# Fitting a minibinder to a Halomonas YjbF family lipoprotein

The target surface in question is a patch of β-strands and adjoining loops on a YjbF family lipoprotein from Halomonas. The binder is a 68-residue miniprotein with three helices. All structures and binding effects here are computed, and none has been tested experimentally.

Target: MTLRRHHATTTPKESQGRRKAVLLRCRLLTALLTGTLLAGCTSGGGFTAMGATLVAPWRAPDPADRAEALPYASLSVDTLGNEALLVMAYQAGKNGRDTFWQAADFATLQLRDGRPVVTAGFEASLLGSWQEPLAAPERYRLHAHWRDDDGREHRDVALARLECDAPRPVELPLMSKPLERCTERLHWQGGARSTNVLWRAPDTGRLWAGEVALWPDGQRLAWQVARPWPRENAPVPAP

Starting binder: MELPPWLDYGNLSLSEKLKSVEEFIKFLKQYKKEIESEEEREDYERFLKRYEKWKEYLKEQIKEEEKK

Co-folded model of the target and the binder:
């Protein structure tokens, strides 16, 4: 398991030699850059419509090309106006339910059963998220704990309703996979409403892609699995 | 000491790499309370120790750059 690469530091803005060295190493290993972009697509049309919206102001290399160049499990992430390819740094928990992903420059993400539950490397952070089951399988309470740009921590709870379509082939960066498109509607106790899209594997219950608000009226994050890993088909543990 | 290969992917300074490593260590430490088995604990501790070594390596590299 290998997690980080060199980036030569000079305090001056002029780092020509380091940039050339980094560029040579990037030809062997693909690097990702991030910034800020608002993602607005919540309607039907699937993952492709969301991806097209996210590339409009700036065109990055095709995620598939980047993922093919990296021999590691990888995740394509779009948030705050940027697209990044994250590498799986660690996997833990029952059936590998917790996966930990890291970008070259800042973003760190923990997924649980494929859902973002912790983020780091942004001005605001998701500190935790978890589901409390209710009587019906498509209804639950979603808890969110986050730290805002001012460092203040917040908590809220949403009543969630999940509606999933029949599985259909979905084009991911390196493969096609049958996934259920699920619409998640959240009514937060604080008054906000969120609509999320989740792409769930019907055989395991694991999410392979999605777009969510990380907290009420919060940062939206879209992700999709690019290069899978050996335990990606392990069943999601029972609640 | 060799760093993880993906730290070479971007145009990160040594300071930015150190920050990324430090943030991941902090991030991983939040998970410690979720560990339920001794086998998982040993794996976690081994992984965390490796990250701590990378952190120290980056600090030394920054110090050497400042001597220039």
């Amino acid at each position: 398991m290998t997690l980080r690469r060199h980036h030569a530091t000079t305090t001056p803005k002029e780092s020509q030699g380091r940039r050339k060295a980094v560029l040579l190493r990037c030809r062997l290993l693909t690097a990702l850059l991030t910034g800020t972009l608002l993602a607005g697509c919540t309607s039907g049309g699937g993952f492709t419509a969301m991806g097209a919206t996210l590339v409009a102001p700036w065109r990055a290399p095709d995620p598939a090309d980047r993922a093919e160049a990296l021999p590691y499990a990888s995740l394509s992430v779009d948030t705050l106006g940027n697209e990044a390819l994250l590498v799986m740094a660690y996997q833990a928990g029952k059936n590998g339910r917790d996966t930990f992903w890291q970008a070259a420059d800042f973003a760190t993400l923990q997924l649980r059963d494929g859902r973002p539950v912790v983020t780091a490397g942004f001005e605001a952070s998701l500190l935790g998220s978890w589901q409390e089951p209710l009587a019906a399988p498509e209804r639950y309470r979603l808890h969110a704990h986050w730290r805002d740009d001012d460092g203040r921590e917040h908590r809220d709870v949403a009543l969630a309703r999940l509606e999933c379509d029949a599985p259909r082939p979905v084009e991911l960066p390196l493969m096609s996979k049958p996934l259920e498109r699920c619409t998640e509607r959240l009514h937060w106790q604080g008054g906000a409403r969120s609509t999320n899209v989740l792409w769930r594997a019907p055989d395991t219950g694991r999410l392979w892609a999605g777009e969510v608000a990380l907290w009420p009226d919060g940062q939206r994050l879209a992700w999709q699995v690019a290069r899978p890993w050996p335990r990606e088909n392990a069943p999601v543990p029972a609640p | 000491m060799e760093l993880p290969p993906w730290l070479d992917y971007g145009n990160l300074s040594l300071s930015e790499k150190l920050k990324s490593v430090e943030e991941f260590i902090k991030f991983l430490k939040q998970y410690k309370k979720e560990i339920e088995s001794e086998e998982e604990r040993e794996d976690y501790e081994r992984f965390l120790k490796r990250y701590e070594k990378w952190k120290e390596y980056l600090k030394e590299q920054i110090k050497e750059e400042e001597k220039k």

Replacements are always in the binder, and each variant is compared with the working design, the best so far.

## F47->E

F47, in helix 3, has no reliable contacts because the starting binder cannot be placed confidently. Can I order F47->E without worrying about losing binding?

Prediction: Yes, binding should hold steady. Placement stays uncertain after trading the ring for an acid, and the working design stands.

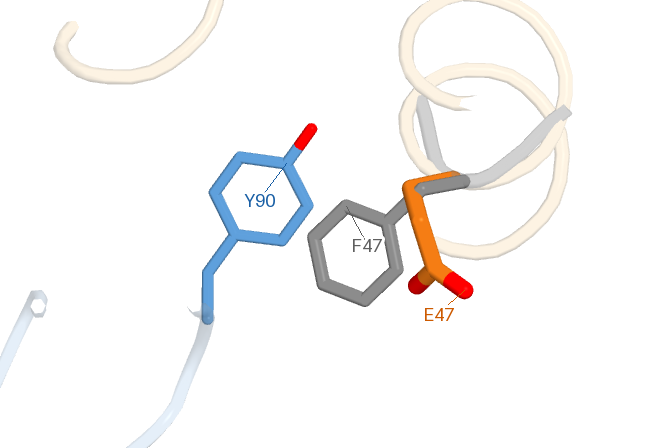
F47->E near target Y90, with old side chains gray, new ones orange and target residues blue. Throughout, dashed lines are the polar contacts of just the one model drawn; the text goes by what most predictions agree on, which may be fewer bonds.

## L12->F + E16->D + R50->K

Loop residue L12, helix 2's E16 and helix 3's R50 have no established partners. Do these replacements render the binder less effective?

Prediction: No, it should be about equally effective. F12 meets target A104 and D105, D16 meets target F106, and K50 finds no consistent partner. These contacts bring no clear gain, so the set is not kept.

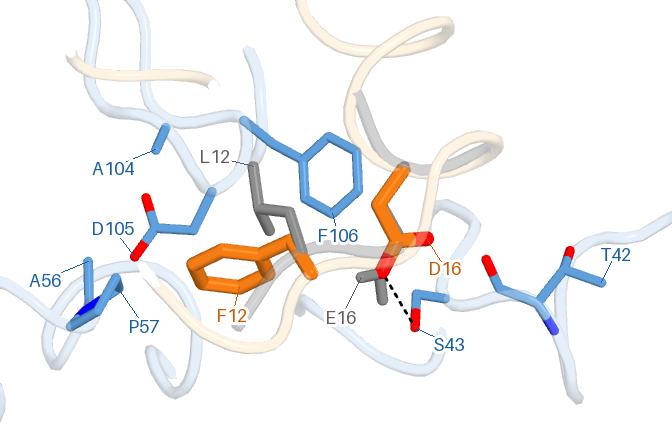
L12->F + E16->D with target residues including A104, D105 and F106.

## Y9->S

Y9, in helix 1, has no known contacts yet. Is the effect of Y9->S on affinity positive, negative or null?

Prediction: Negative. Placement remains uncertain, so contacts offer no explanation, though serine gives up a large ring that could aid packing.

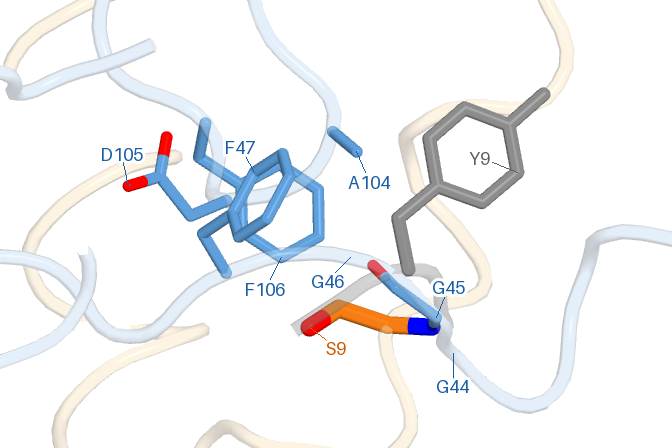
Y9->S near target G44–F47 and A104–F106.

## L3->F + Y9->F + S13->T

Neither Y9 nor the loop residues L3 and S13 have defined partners. Does this combination reduce affinity?

Prediction: Yes, affinity seems to decrease. Position 9 keeps its ring and loses its hydroxyl, but with three replacements and no dependable model, the cause is unknown.

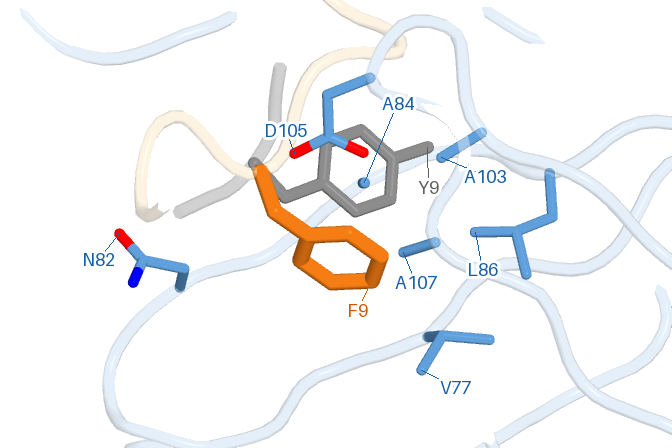
Y9->F near target residues including L86, A103 and D105.

## D8->Y + L12->I + D43->Y

D8 in helix 1, L12 in the loop and D43 in helix 3 lack assigned contacts. Claim: this variant and the working design bind about equally. True or false?

Prediction: False; the variant should bind worse. Two acids become bulky aromatics, but the complex is too uncertain to blame any one replacement.

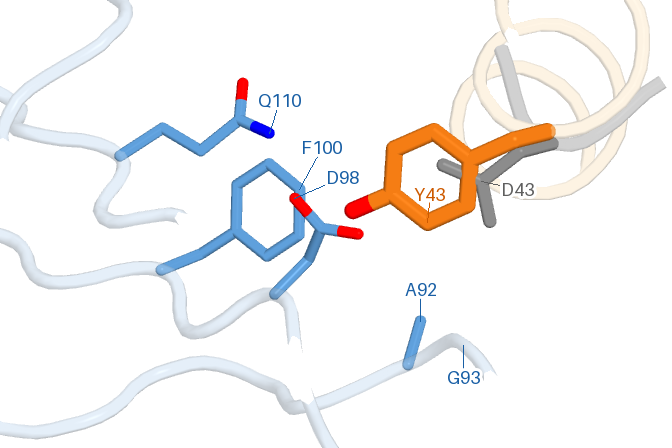
D43->Y near target A92, G93, D98, F100 and Q110.

## V21->D

V21 sits in helix 2, with no identified target partner. Can I order V21->D without risking binding?

Prediction: No, binding likely drops. The binder still finds no definite position. A charge at this hydrophobic site may disturb its own fold.

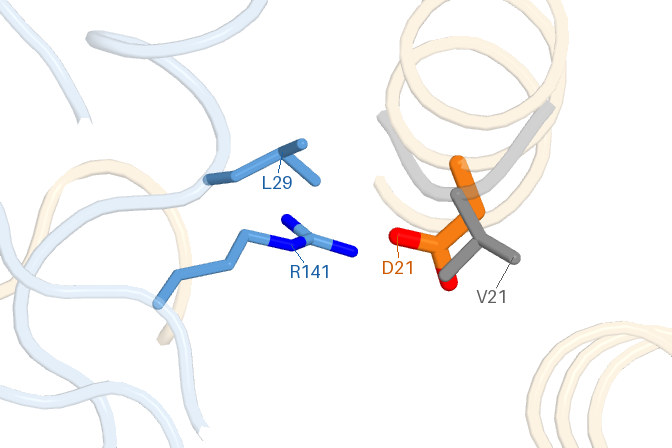
V21->D near target L29 and R141.

## F27->M

F27, midway along helix 2, also has no trustworthy contacts. Does F27->M make the binder less effective?

Prediction: No, it should be far more effective. The binder now settles, with M27 against target F100, T108, L109, Q110, V118 and T119. Flexible methionine probably fits this strand surface where a rigid ring cannot. This becomes the working design.

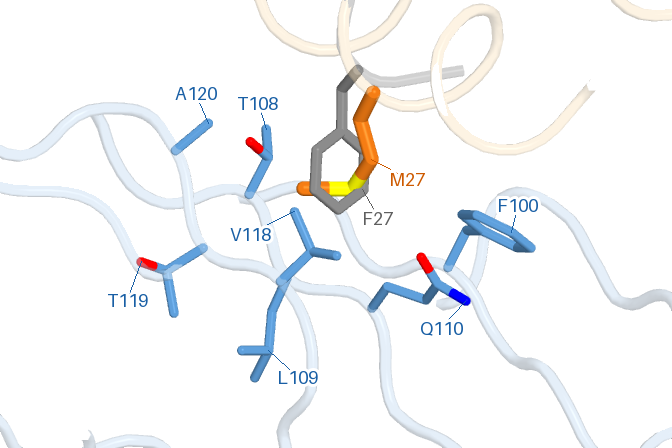
F27->M among target F100, T108–Q110 and V118–A120.

## G10->I

G10, in the loop after helix 1, makes no lasting target contact. Is the effect of G10->I positive, negative or null?

Prediction: Strongly negative. The binding arrangement becomes uncertain. The loop may need a backbone turn that glycine allows and branched isoleucine resists.

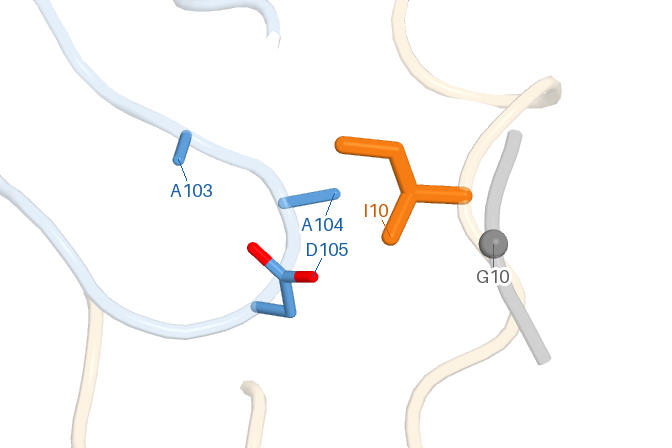
G10->I near target A103, A104 and D105.

## L7->M + Y31->H + E34->D

L7, in helix 1, grazes target Q102 and A103. In helix 2, Y31 rests against target A92, D98 and F100, hydrogen bonding to D98 and the G93 backbone, while E34 forms a salt bridge with target R112. Does this combination reduce affinity?

Prediction: Yes, affinity seems to fall sharply. The binder no longer docks reliably. Histidine and aspartate may be too short to reach those polar partners, although no replacement is isolated.

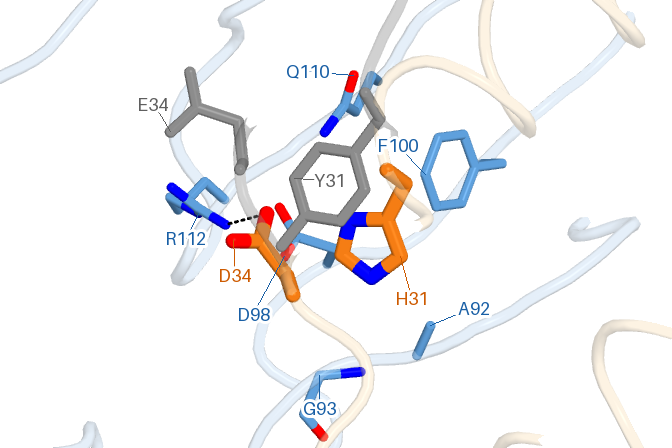
Y31->H + E34->D with target A92, G93, D98, F100, Q110 and R112.

## L12->E

L12 now lies against target A104 and D105. Claim: the L12->E variant and the working design bind about equally. True or false?

Prediction: False; the variant is expected to bind worse. E12 touches the same pair, probably at the cost of putting a negative charge beside D105.

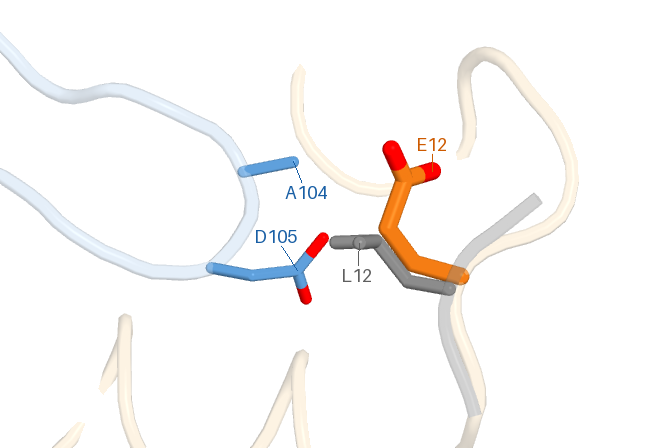
L12->E beside target A104 and D105.

## E16->Q + E23->I + Q30->N

Along helix 2, E16 has no regular partner, E23 brushes target T108, A120 and G121, and Q30 hydrogen bonds to the backbone of target L127. Can I order this set without worrying about losing binding?

Prediction: Yes, binding should improve. Q16 reaches target F106, I23 nestles against F106 and A120, and N30 only skims target V118 and L127. Uncharged side chains plausibly suit the nonpolar F106 region, though individual credit cannot be assigned. All three join the working design.

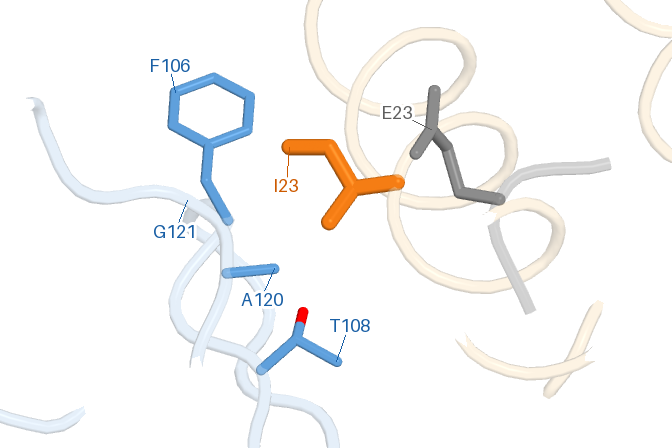
E23->I with target F106, T108, A120 and G121.

## F24->S

F24, in helix 2, covers target A89, F100, Q102 and T108. Does F24->S render the binder less effective?

Prediction: Yes, it should be much less effective. No dependable complex remains, probably because small, polar serine leaves a hole in the hydrophobic interface.

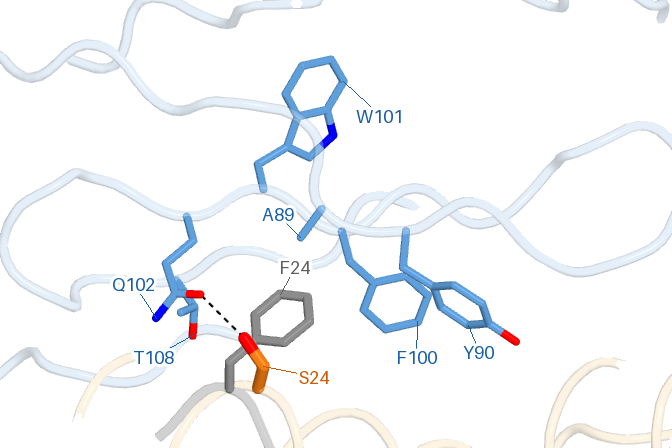
F24->S with target residues including A89, F100, Q102 and T108.

## L7->F

L7 now makes only glancing contact with target A104. Is the effect of L7->F positive, negative or null?

Prediction: Null, or nearly so. F7 has no persistent target contact, suggesting a peripheral position with room for a ring. The working design keeps leucine.

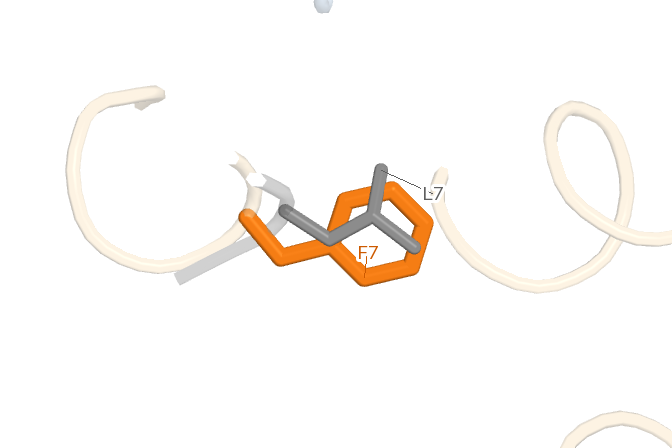
L7->F, with no target residue close enough to be drawn.

## L12->I + F24->L + E40->Y

L12 touches target A104, F24 covers target A89, F100, Q102 and T108, and E40, in helix 3, meets target G93. Does this set reduce affinity?

Prediction: Yes, affinity seems to drop steeply. The binder loses its defined placement. As with serine, losing the F24 ring is a plausible cause, but the other replacements may contribute.

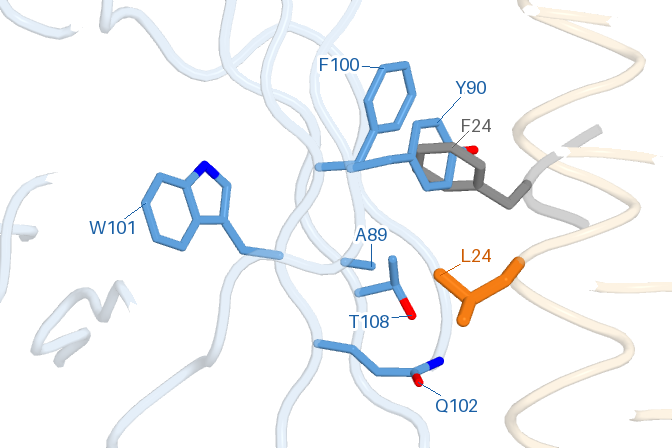
F24->L with target residues including A89, F100, Q102 and T108.

## Y51->G

Y51, in helix 3, hydrogen bonds to target Q102. Claim: the Y51->G variant and the working design bind about equally. True or false?

Prediction: False; the variant should bind better. G51 makes no sustained target contact. Binder M27 gains target A120, while binder F24 loses target Q102 and T108, and binder F47 loses target A89. These shifts do not readily explain the gain, though removing bulk may let the helices reseat. G51 enters the working design.

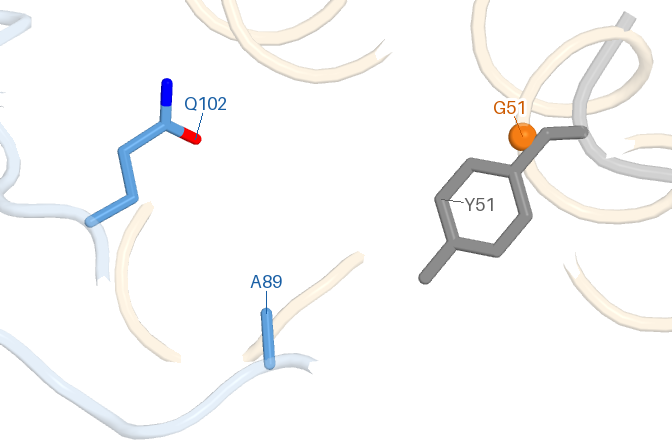
Y51->G near target A89 and Q102.

## D8->T

D8, in helix 1, has no stable contact with the target. Can I order D8->T without worrying about losing binding?

Prediction: No, binding likely drops a great deal. T8 also stays clear of the target, but the binder shifts. Its W6 and S20 lose hydrogen bonds to target Q102, and its M27 leaves target A120. Aspartate may help maintain the local shape of helix 1.

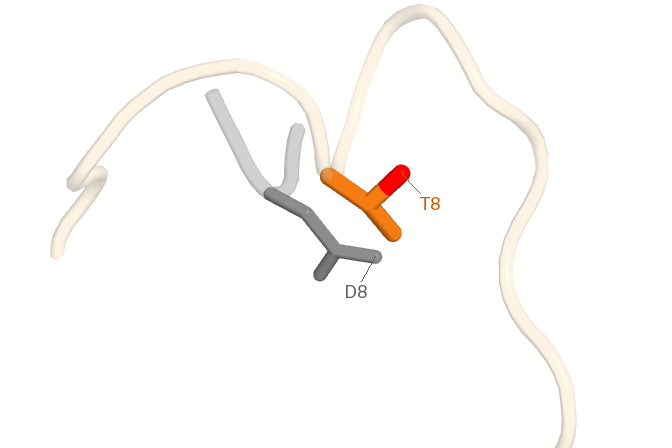
D8->T, with no target residue near enough to appear.

## The resulting design and what the target favors

The best design carries E16->Q + E23->I + F27->M + Q30->N + Y51->G. It has a confidently modeled interface and is predicted to bind far better than the start.

Final binder: MELPPWLDYGNLSLSQKLKSVEIFIKMLKNYKKEIESEEEREDYERFLKRGEKWKEYLKEQIKEEEKK

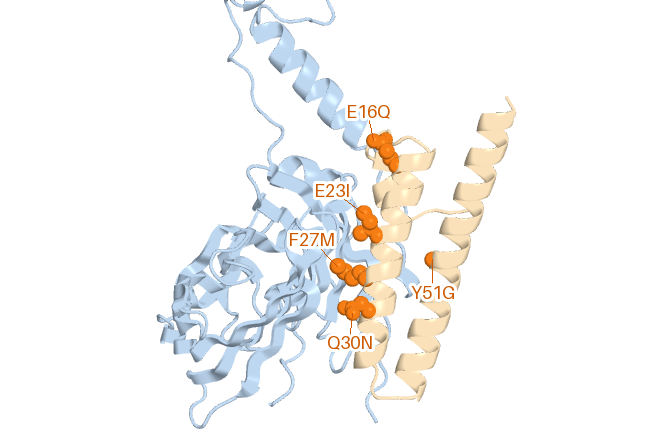
The final complex, with the target pale blue, the binder pale orange and side chains that differ from the start as orange spheres.

The predictions favor a hydrophobic center on binder helix 2: flexible methionine at 27 across the target's F100, T108 and V118 strands, and phenylalanine at 24 over target A89 and F100. Uncharged Q16 and I23 appear to suit target F106, though they are only tested together with N30.

Polar contacts surround this center. Binder Y31 reaches target D98 and G93, binder E34 pairs with target R112, and binder W6 and S20 hydrogen bond to target Q102. Helix 3 engages target Y90 through D43, Y44 and F47, and does better with glycine than tyrosine at 51.

The models argue against shrinking binder F24, shortening Y31 and E34 together, or placing an acid at 12 or 21. They also favor keeping binder D8 and G10, which seem to support the interface without touching the target.